Side-chain replacements in a minibinder against the molybdopterin synthase catalytic subunit

The binder covers a surface of strands, neighbouring helices and loops, including the C-terminal tail, on the catalytic subunit of molybdopterin synthase from a Leptospiraceae bacterium. This surface mixes aromatic and charged side chains with exposed backbone, and the 77-residue binder lays two helices across it. All structures and outcomes here are computed, and no binding has been measured.

Target sequence: MKPFETAVKNPTIYARISDQALDSGELDRFCADDDRSGGQVLFRGVVRGSADGRAVARLEYEVHEAIAVNTMRTILQEVAASSALHFAGAIHRGGVVLPGQPAVLVLTAARHRRAAYQANEAIIHRIKHEAPIWKKEVFVDGTHRWGHNCEH

Starting binder sequence: NKEELRKRLKRLKKEEDRLNEKYERQPKKFIRLYDSGLSNEELQRALKKQIAFKKSFDKEQARIDREIREVRRRLAQ

In silico complex, binder last:
Amino acid sequence: MKPFETAVKNPTIYARISDQALDSGELDRFCADDDRSGGQVLFRGVVRGSADGRAVARLEYEVHEAIAVNTMRTILQEVAASSALHFAGAIHRGGVVLPGQPAVLVLTAARHRRAAYQANEAIIHRIKHEAPIWKKEVFVDGTHRWGHNCEH
Amino acid sequence: NKEELRKRLKRLKKEEDRLNEKYERQPKKFIRLYDSGLSNEELQRALKKQIAFKKSFDKEQARIDREIREVRRRLAQ
């Protein structure tokens, strides 16, 4: 193992809550011209048109921006440190999100792809379980349920 | 017996409604508490409680969803 290949660096961390459509370019700009990161992974969590056989009209996210950003930043920082990431960023929607629209983006950048992939999955898992972001699924039939984190 | 299955489905949907009602006020209650000016210690306790609540709710909602799917599957036979 070569010391400089495993050196921990100060990763760039970016976290935001948006009430508007998500744009991956907001994250991609942090990795522009990055010749250190051979692995960059973007996760796009998109609202599906159905859940458990029920047609989804929309999702409604209840969120307080400051709390959610602070929690997301903590998660990103911790995972970036443990995974030697160069960049870790996440943007989550607040408010109404329609089927086909992204609700969350997570971008991770690391020297090699395995670390970027593993960190990306860990970040989205922790955001879903730890961040004070609450999802309400509203169905076409007018009923609703508060969403749960499904790990089928 | 399909009549028993329909009765169970009705009870499960009522259970889901009660669970949704419990959760309905949690996001706004948490946000109002935060806006009231928590100390760091109070905030950490509140965050831990909301994580625990979210985990418990996810488990119970998943159970209800699974049981409803099973009842609907049997009613369709």

Binder positions up to 35 discussed here lie in the first helix, and those from 43 onward lie in the second. Every replacement is made in the binder. Each mutant is built on the working design, initially the starting sequence, and supersedes it only if the modelled interaction gets stronger.

The first mutant, Pro27Gly, removes a ring that rests against target Glu62, Trp134 and Trp146. The modelled interaction gets much weaker, and no reliable binding arrangement emerges. The starting design may depend on this ring to cover the tryptophans, or on the way proline shapes the helix.

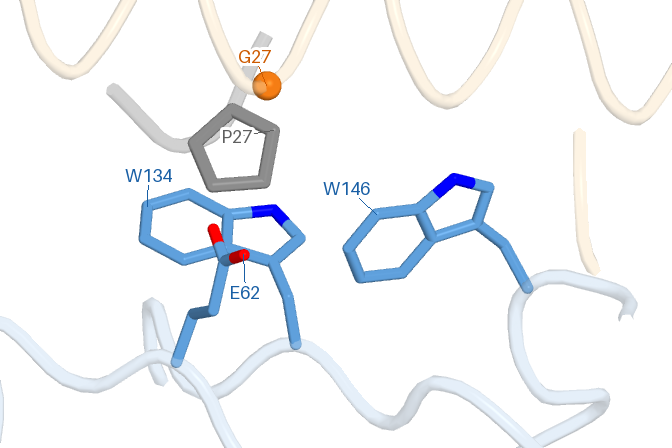
Pro27Gly near target Glu62, Trp134 and Trp146, with the old side chain in gray, the new residue in orange and target residues in blue. Each close-up shows one of several predicted models, with close polar atoms joined by dashes; only those that persist from model to model count as bonds in the text.

Asn20Met, Glu24Arg and Asp65Gly alter a set of polar contacts. Asn20 hydrogen-bonds to the backbone of target His144 and Trp146, while Glu24 bonds to both residues and forms a salt bridge with target Lys136. Asp65 pairs with target Arg145 but lies near the like-charged target Asp52. Together the replacements weaken the modelled interaction. Met20 and Arg24 merely lean on target Trp146, and Gly65 has no stable partner, so lost polar bonding is a likely cause.

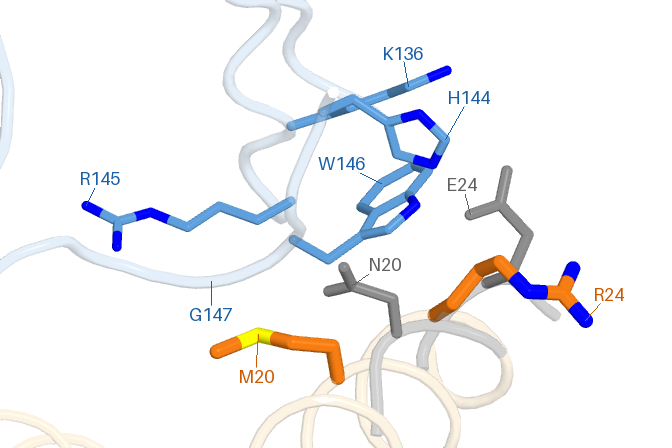
Asn20Met and Glu24Arg with target Lys136, His144, Arg145 and Trp146.

Another mutant combines Lys55Tyr, Gln61Asp and Ala62Val. Gln61 lies against target His148, whereas Lys55 and Ala62 make no lasting contact. The modelled interaction gets much stronger, and all three replacements enter the working design. Tyr55 settles against target His129, Asp61 adds a hydrogen bond to target His148, and Val62 grazes target His152. An aromatic ring and a carboxylate are both plausible partners for histidine, although their contributions cannot be separated.

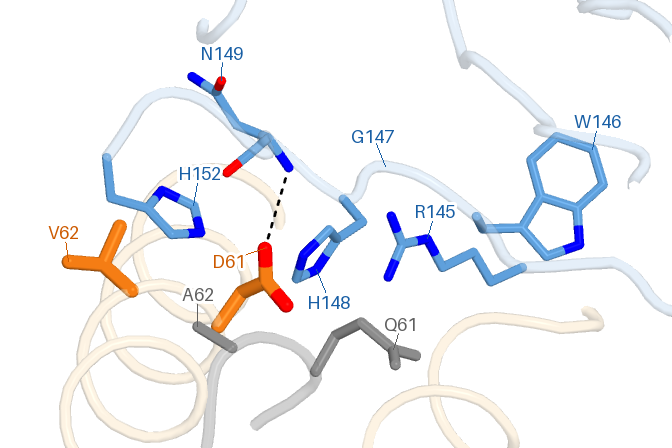
Gln61Asp and Ala62Val beside target His148, Asn149 and His152.

Pro27Arg, Ile31Met and Asp61Gln come next. Pro27 covers target Glu62, Trp134 and Trp146, Ile31 touches target Glu62, His64 and Trp134, and Asp61 bonds to target His148. The result is a weaker modelled interaction. Arg27 keeps the proline's neighbours and adds a salt bridge to target Glu62, and Met31 still reaches target His64 and Trp134. However, Gln61 loses the histidine bond and binder Gln50 loses its bond to the target Glu130 backbone, which may outweigh the new charge pair.

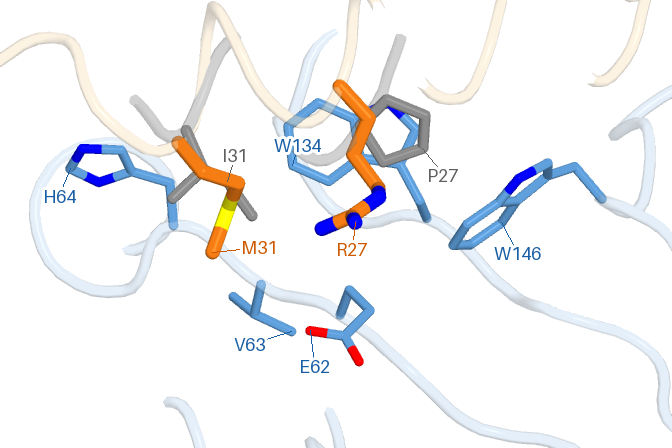
Pro27Arg and Ile31Met with target Glu62, His64, Trp134 and Trp146.

Ile31Met is also tried with Gln50Asn and Asp61Arg. Ile31 and Asp61 start with the contacts just described, and Gln50 bonds to the backbone of target Glu130 while lying across target Pro132 and Trp134. Here the modelled interaction weakens greatly. Met31 retains only target His64, and the shorter Asn50 bonds to target Trp134 instead of the backbone. Arg61 gives up target His148 and brings positive charge close to target Arg145, so repulsion probably adds to the losses.

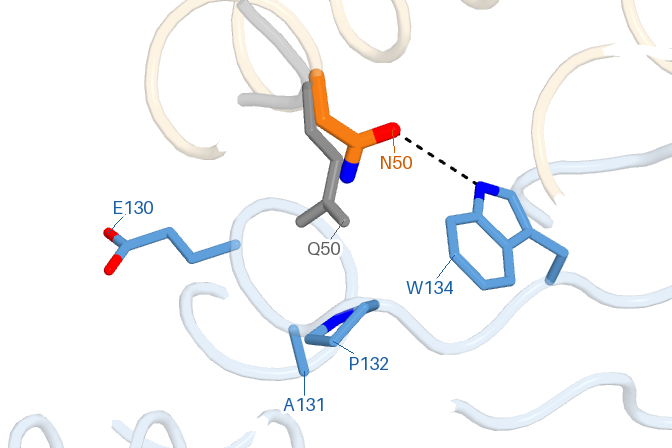
Gln50Asn beside target Glu130, Pro132 and Trp134.

Lys28Arg, Tyr34Arg and Ile51Lys replace a lysine paired with target Glu62, a ring resting on target His64, Ile67 and Pro132, and an isoleucine touching target Glu130. The modelled interaction gets weaker. The binder shifts, with Arg34 taking over the salt bridge to target Glu62, Lys51 forming one with target Glu130, and Arg28 left without a partner. These charge pairs apparently do not make up for the lost nonpolar contact with target Ile67 and Pro132 and the altered fit.

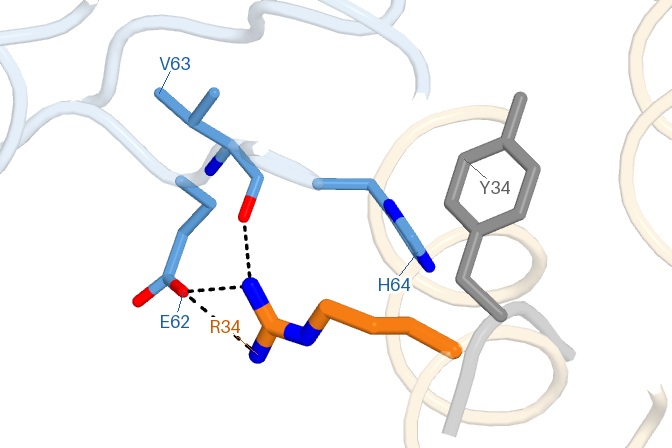
Tyr34Arg near target Glu62, Val63 and His64, with the old binder laid onto the new pose.

In the mutant carrying Tyr23Gly, Glu24Leu and Leu47Met, the original tyrosine lies against target Trp134 and Trp146, the glutamate bonds to target His144 and Trp146, and the leucine just brushes target Ile67 and Thr71. This combination weakens the modelled interaction. Gly23 offers a backbone hydrogen bond to target Trp146, Leu24 makes nonpolar contact in place of polar bonds, and Met47 reaches target Ile67. Removing the ring from the tryptophans is a likely cost, and glycine may also loosen the helix.

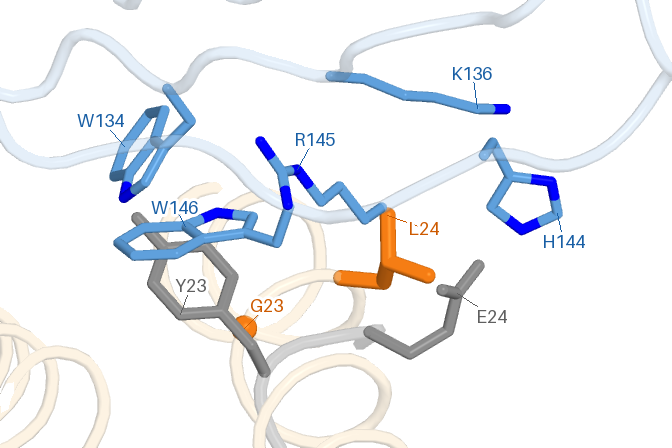
Glu24Leu and Tyr23Gly with target Trp134, Lys136, His144 and Trp146.

Asn20Ser, Pro27Ser and Asp65Leu change a residue now only skimming target Arg145 and Trp146, the proline on the target tryptophans, and the aspartate near target Asp52. The modelled interaction becomes much weaker, leaving no dependable pose. Removing a like-charge neighbour is evidently not enough to protect this mutant. The earlier result with Pro27Gly makes loss of the proline a suspect, but no contacts are available to confirm it.

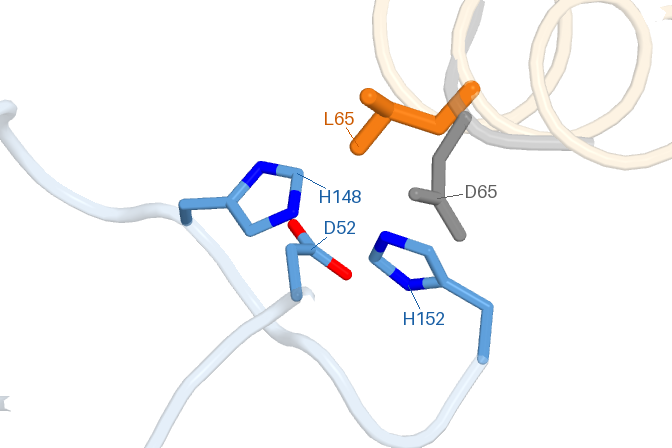
Asp65Leu near target Asp52, His148 and His152, with the mutant laid onto the earlier design's pose.

Leu47Met, Gln50Asn and Asp58Met all fall in the second helix. Leu47 lightly touches target Ile67 and Thr71, Gln50 bonds to the target Glu130 backbone, and Asp58 bonds to target His129. A weaker modelled interaction follows. Met47 meets target Ile67 and Met58 lies against target His129 and Asn149, but the histidine bond is gone, and Asn50 again turns to target Trp134. The extra nonpolar contact seems a poor exchange for well-placed hydrogen bonds.

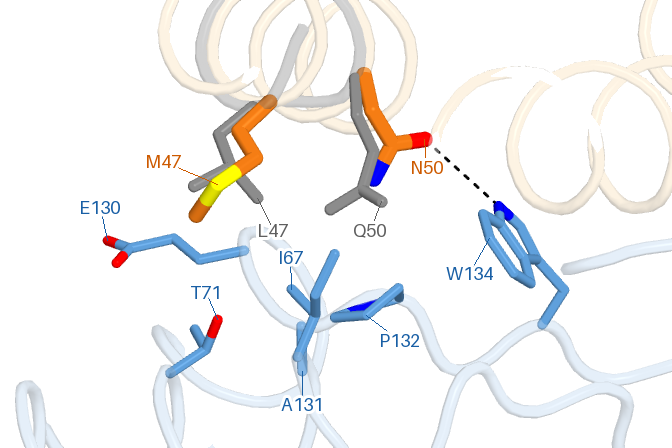
Gln50Asn and Leu47Met with target Ile67, Thr71, Glu130 and Trp134.

Asn20Arg, Leu47Arg and Phe57Pro replace residues in light contact with target Arg145 and Trp146, in light contact with target Ile67 and Thr71, and resting on target Gly147, respectively. The modelled interaction gets much weaker, and the binder cannot be placed reliably. Proline could disrupt the second helix, Arg20 could repel target Arg145, and Arg47 may suit the nonpolar target Ile67 poorly. This mutant does not distinguish among these explanations.

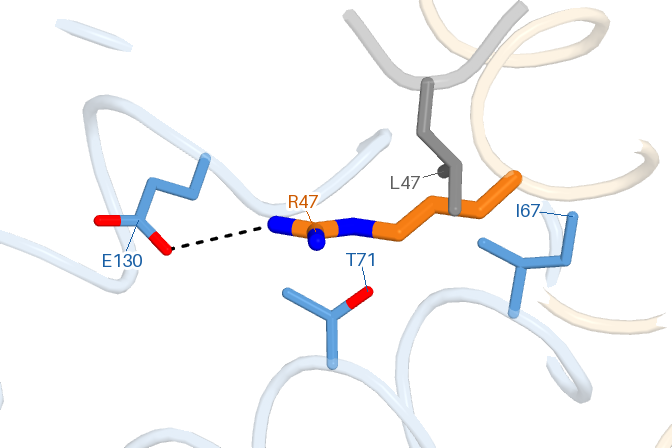
Leu47Arg near target Ile67, Thr71 and Glu130.

Lys54Trp is tested alone. Lys54 hydrogen-bonds to the backbone of target Lys128, Ala131 and Ile133, and runs alongside target His129 and Trp134. The replacement greatly weakens the modelled interaction. Trp54 keeps only the contact with target Trp134. The lysine's amino group probably serves a cluster of backbone carbonyls at the end of a target helix, which a bulky indole cannot do.

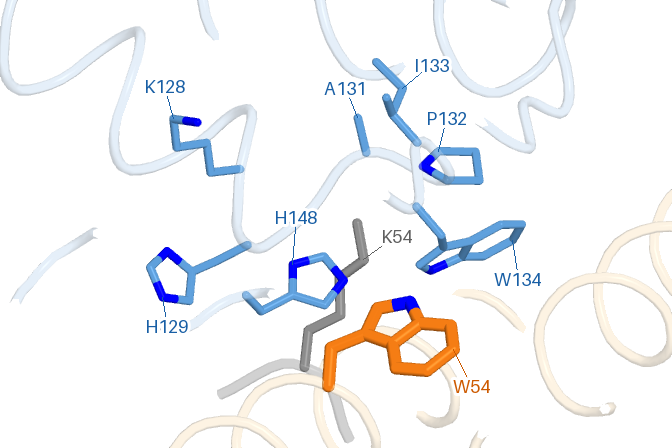
Lys54Trp with target Lys128, His129, Ala131, Ile133 and Trp134.

Asn20Ser, now on its own, shortens the side chain that skims target Arg145 and Trp146. The modelled interaction gets stronger, and Ser20 joins the working design. The serine bonds to the backbone of target Trp146. Elsewhere, binder Tyr23 gains a bond to the target Lys135 backbone and binder Gln26 and Phe53 meet target Trp134, although binder Glu24 loses its hydrogen bonds. A small hydroxyl may let the helix settle more favorably, and the serine by itself is unlikely to explain the earlier loss with Pro27Ser and Asp65Leu.

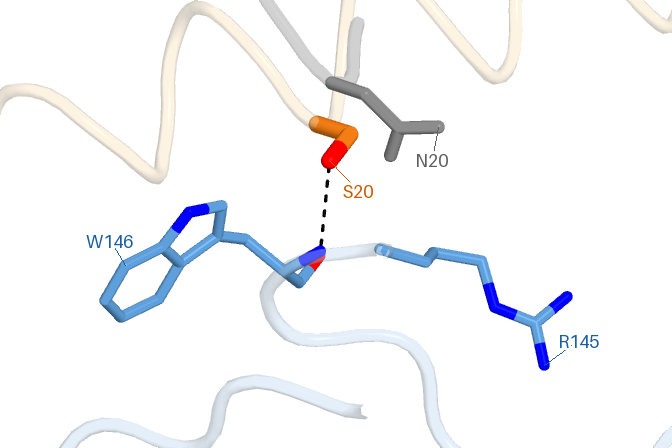
Asn20Ser beside target Arg145 and Trp146.

Ser20Asn, Glu24Asn and Gln50Arg act on the serine bonded to target Trp146, the glutamate lying against that tryptophan, and the glutamine bonded to the target Glu130 backbone. The modelled interaction is much weaker, with no trustworthy pose. Earlier designs held a pose with Asn20, so the other replacements probably contribute. Arg50 may be too large for its place beside target Pro132 and Trp134.

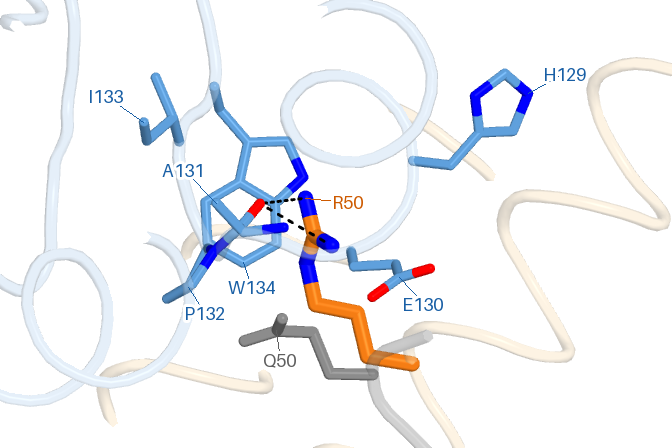
Gln50Arg near target Glu130, Pro132 and Trp134.

Pro27Gly is then made in the current working design, where the proline still touches target Glu62, Trp134 and Trp146. The modelled interaction gets weaker, though less severely than in the starting design. Gly27 only grazes target Trp134, binder Phe30 leaves that ring, and binder Asp35 loses a bond to target His64. The binder keeps a pose this time, perhaps because the accumulated replacements support it elsewhere.

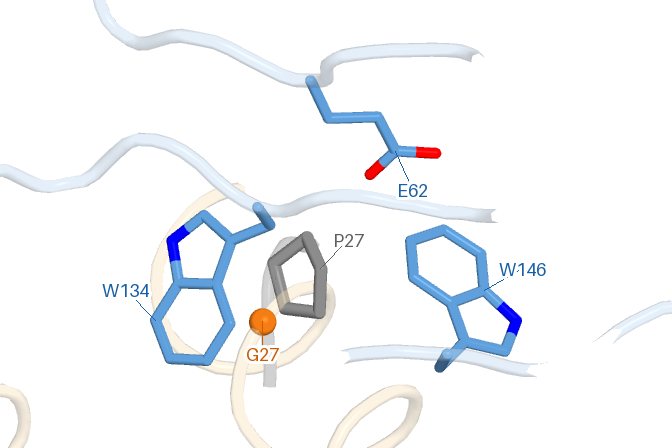
Pro27Gly with target Glu62, Trp134 and Trp146.

A further mutant combines Gln26Met, Pro27Gly and Val62Ala. Gln26 rests on target Trp134, Pro27 has the same contacts as before, and Val62 touches target His152. The modelled interaction strengthens, and all three replacements are carried forward. Met26 has no steady partner and Gly27 hardly reaches target Trp134, but Ala62 adds a hydrogen bond from its backbone to target His152. Binder Glu24 also regains its bond to target Trp146, and binder Lys28 its salt bridge with target Glu62. Since Pro27Gly alone is unfavorable, the gain presumably needs one or both of its companions, and the contacts explain it only partly.

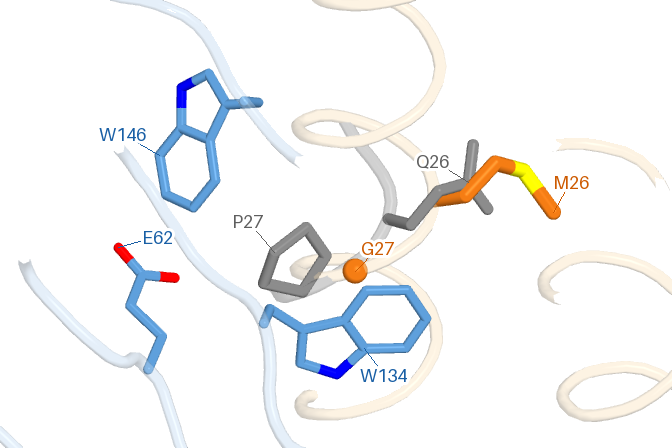
Pro27Gly and Gln26Met near target Glu62, Trp134 and Trp146.

Glu24Phe, Ile31Val and Leu43Ala replace the glutamate bonded to target Trp146, the isoleucine spanning target Glu62, His64 and Trp134, and a leucine against target Ile67. The modelled interaction weakens. Phe24 touches the tryptophan without a hydrogen bond, Val31 reaches only target His64, and Ala43 loses contact. The shorter aliphatic side chains probably leave this edge of the site underfilled.

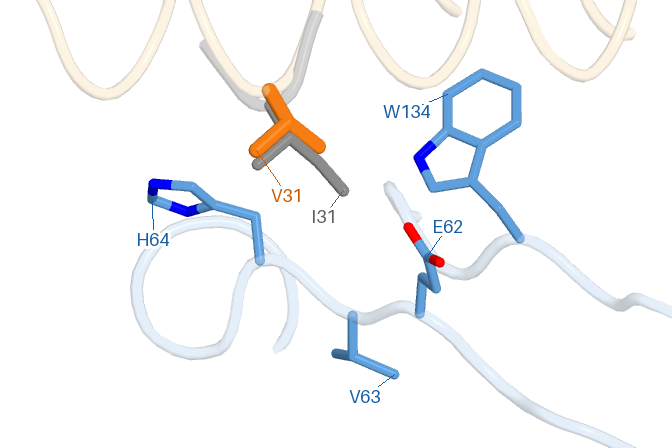
Ile31Val with target Glu62, His64 and Trp134.

Glu24Phe is also combined with Ser20Pro and Tyr55Phe. Ser20 and Glu24 both bond to target Trp146, and Tyr55 lies against target His129. The modelled interaction gets much weaker. The binder shifts, putting Pro20 against target Trp146, Gly147 and His148, and Phe24 against target Glu62 and both tryptophans. Binder Glu16 loses its salt bridge to target Arg145, and binder Tyr23 its bond to target Lys135. Phe55 preserves its histidine contact, so the damage more likely arises in the first helix.

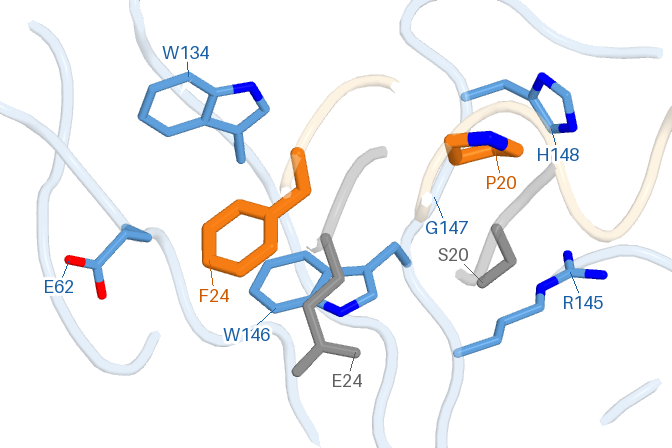
Glu24Phe and Ser20Pro with target Glu62, Trp134, Trp146 and His148.

The best design overall is the one obtained with Gln26Met, Pro27Gly and Val62Ala. It differs from the start by Asn20Ser, Gln26Met, Pro27Gly, Lys55Tyr and Gln61Asp, with position 62 back at alanine. Its modelled interaction is much stronger than that of the starting design, and its interface is predicted with confidence.

Final binder sequence: NKEELRKRLKRLKKEEDRLSEKYERMGKKFIRLYDSGLSNEELQRALKKQIAFKYSFDKEDARIDREIREVRRRLAQ

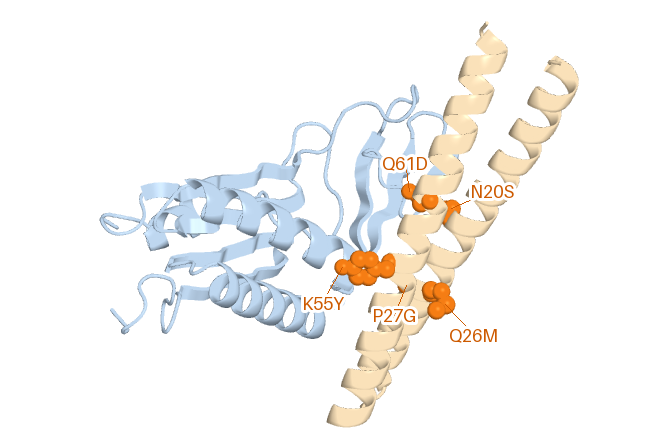
The whole final complex, with the target in pale blue, the binder in pale orange and side chains that differ from the start as orange spheres.

The predictions favor a binder that covers target Trp134 and Trp146 while hydrogen-bonding to the exposed backbone around them. The clearest evidence, from single replacements, supports lysine at binder position 54 and a small hydroxyl side chain at 20. Combined replacements suggest keeping glutamine at 50 for its reach to the target Glu130 backbone, an aromatic ring at 23 and glutamate at 24. They also support the nonpolar bulk of binder Ile31, Tyr34 and Leu43 along target His64 and Ile67. Target His129, His148 and His152 appear well served by an aromatic ring at binder position 55 and aspartates at 58 and 61.

The predictions disfavor positive charge near target Arg145, new prolines within the helices, and nonpolar replacements that remove hydrogen bonds. Added salt bridges do not compensate when other contacts are lost. Binder position 27 depends on context, and the predictions favor keeping its proline unless glycine comes with supporting changes, as it does here with Met26 and Ala62.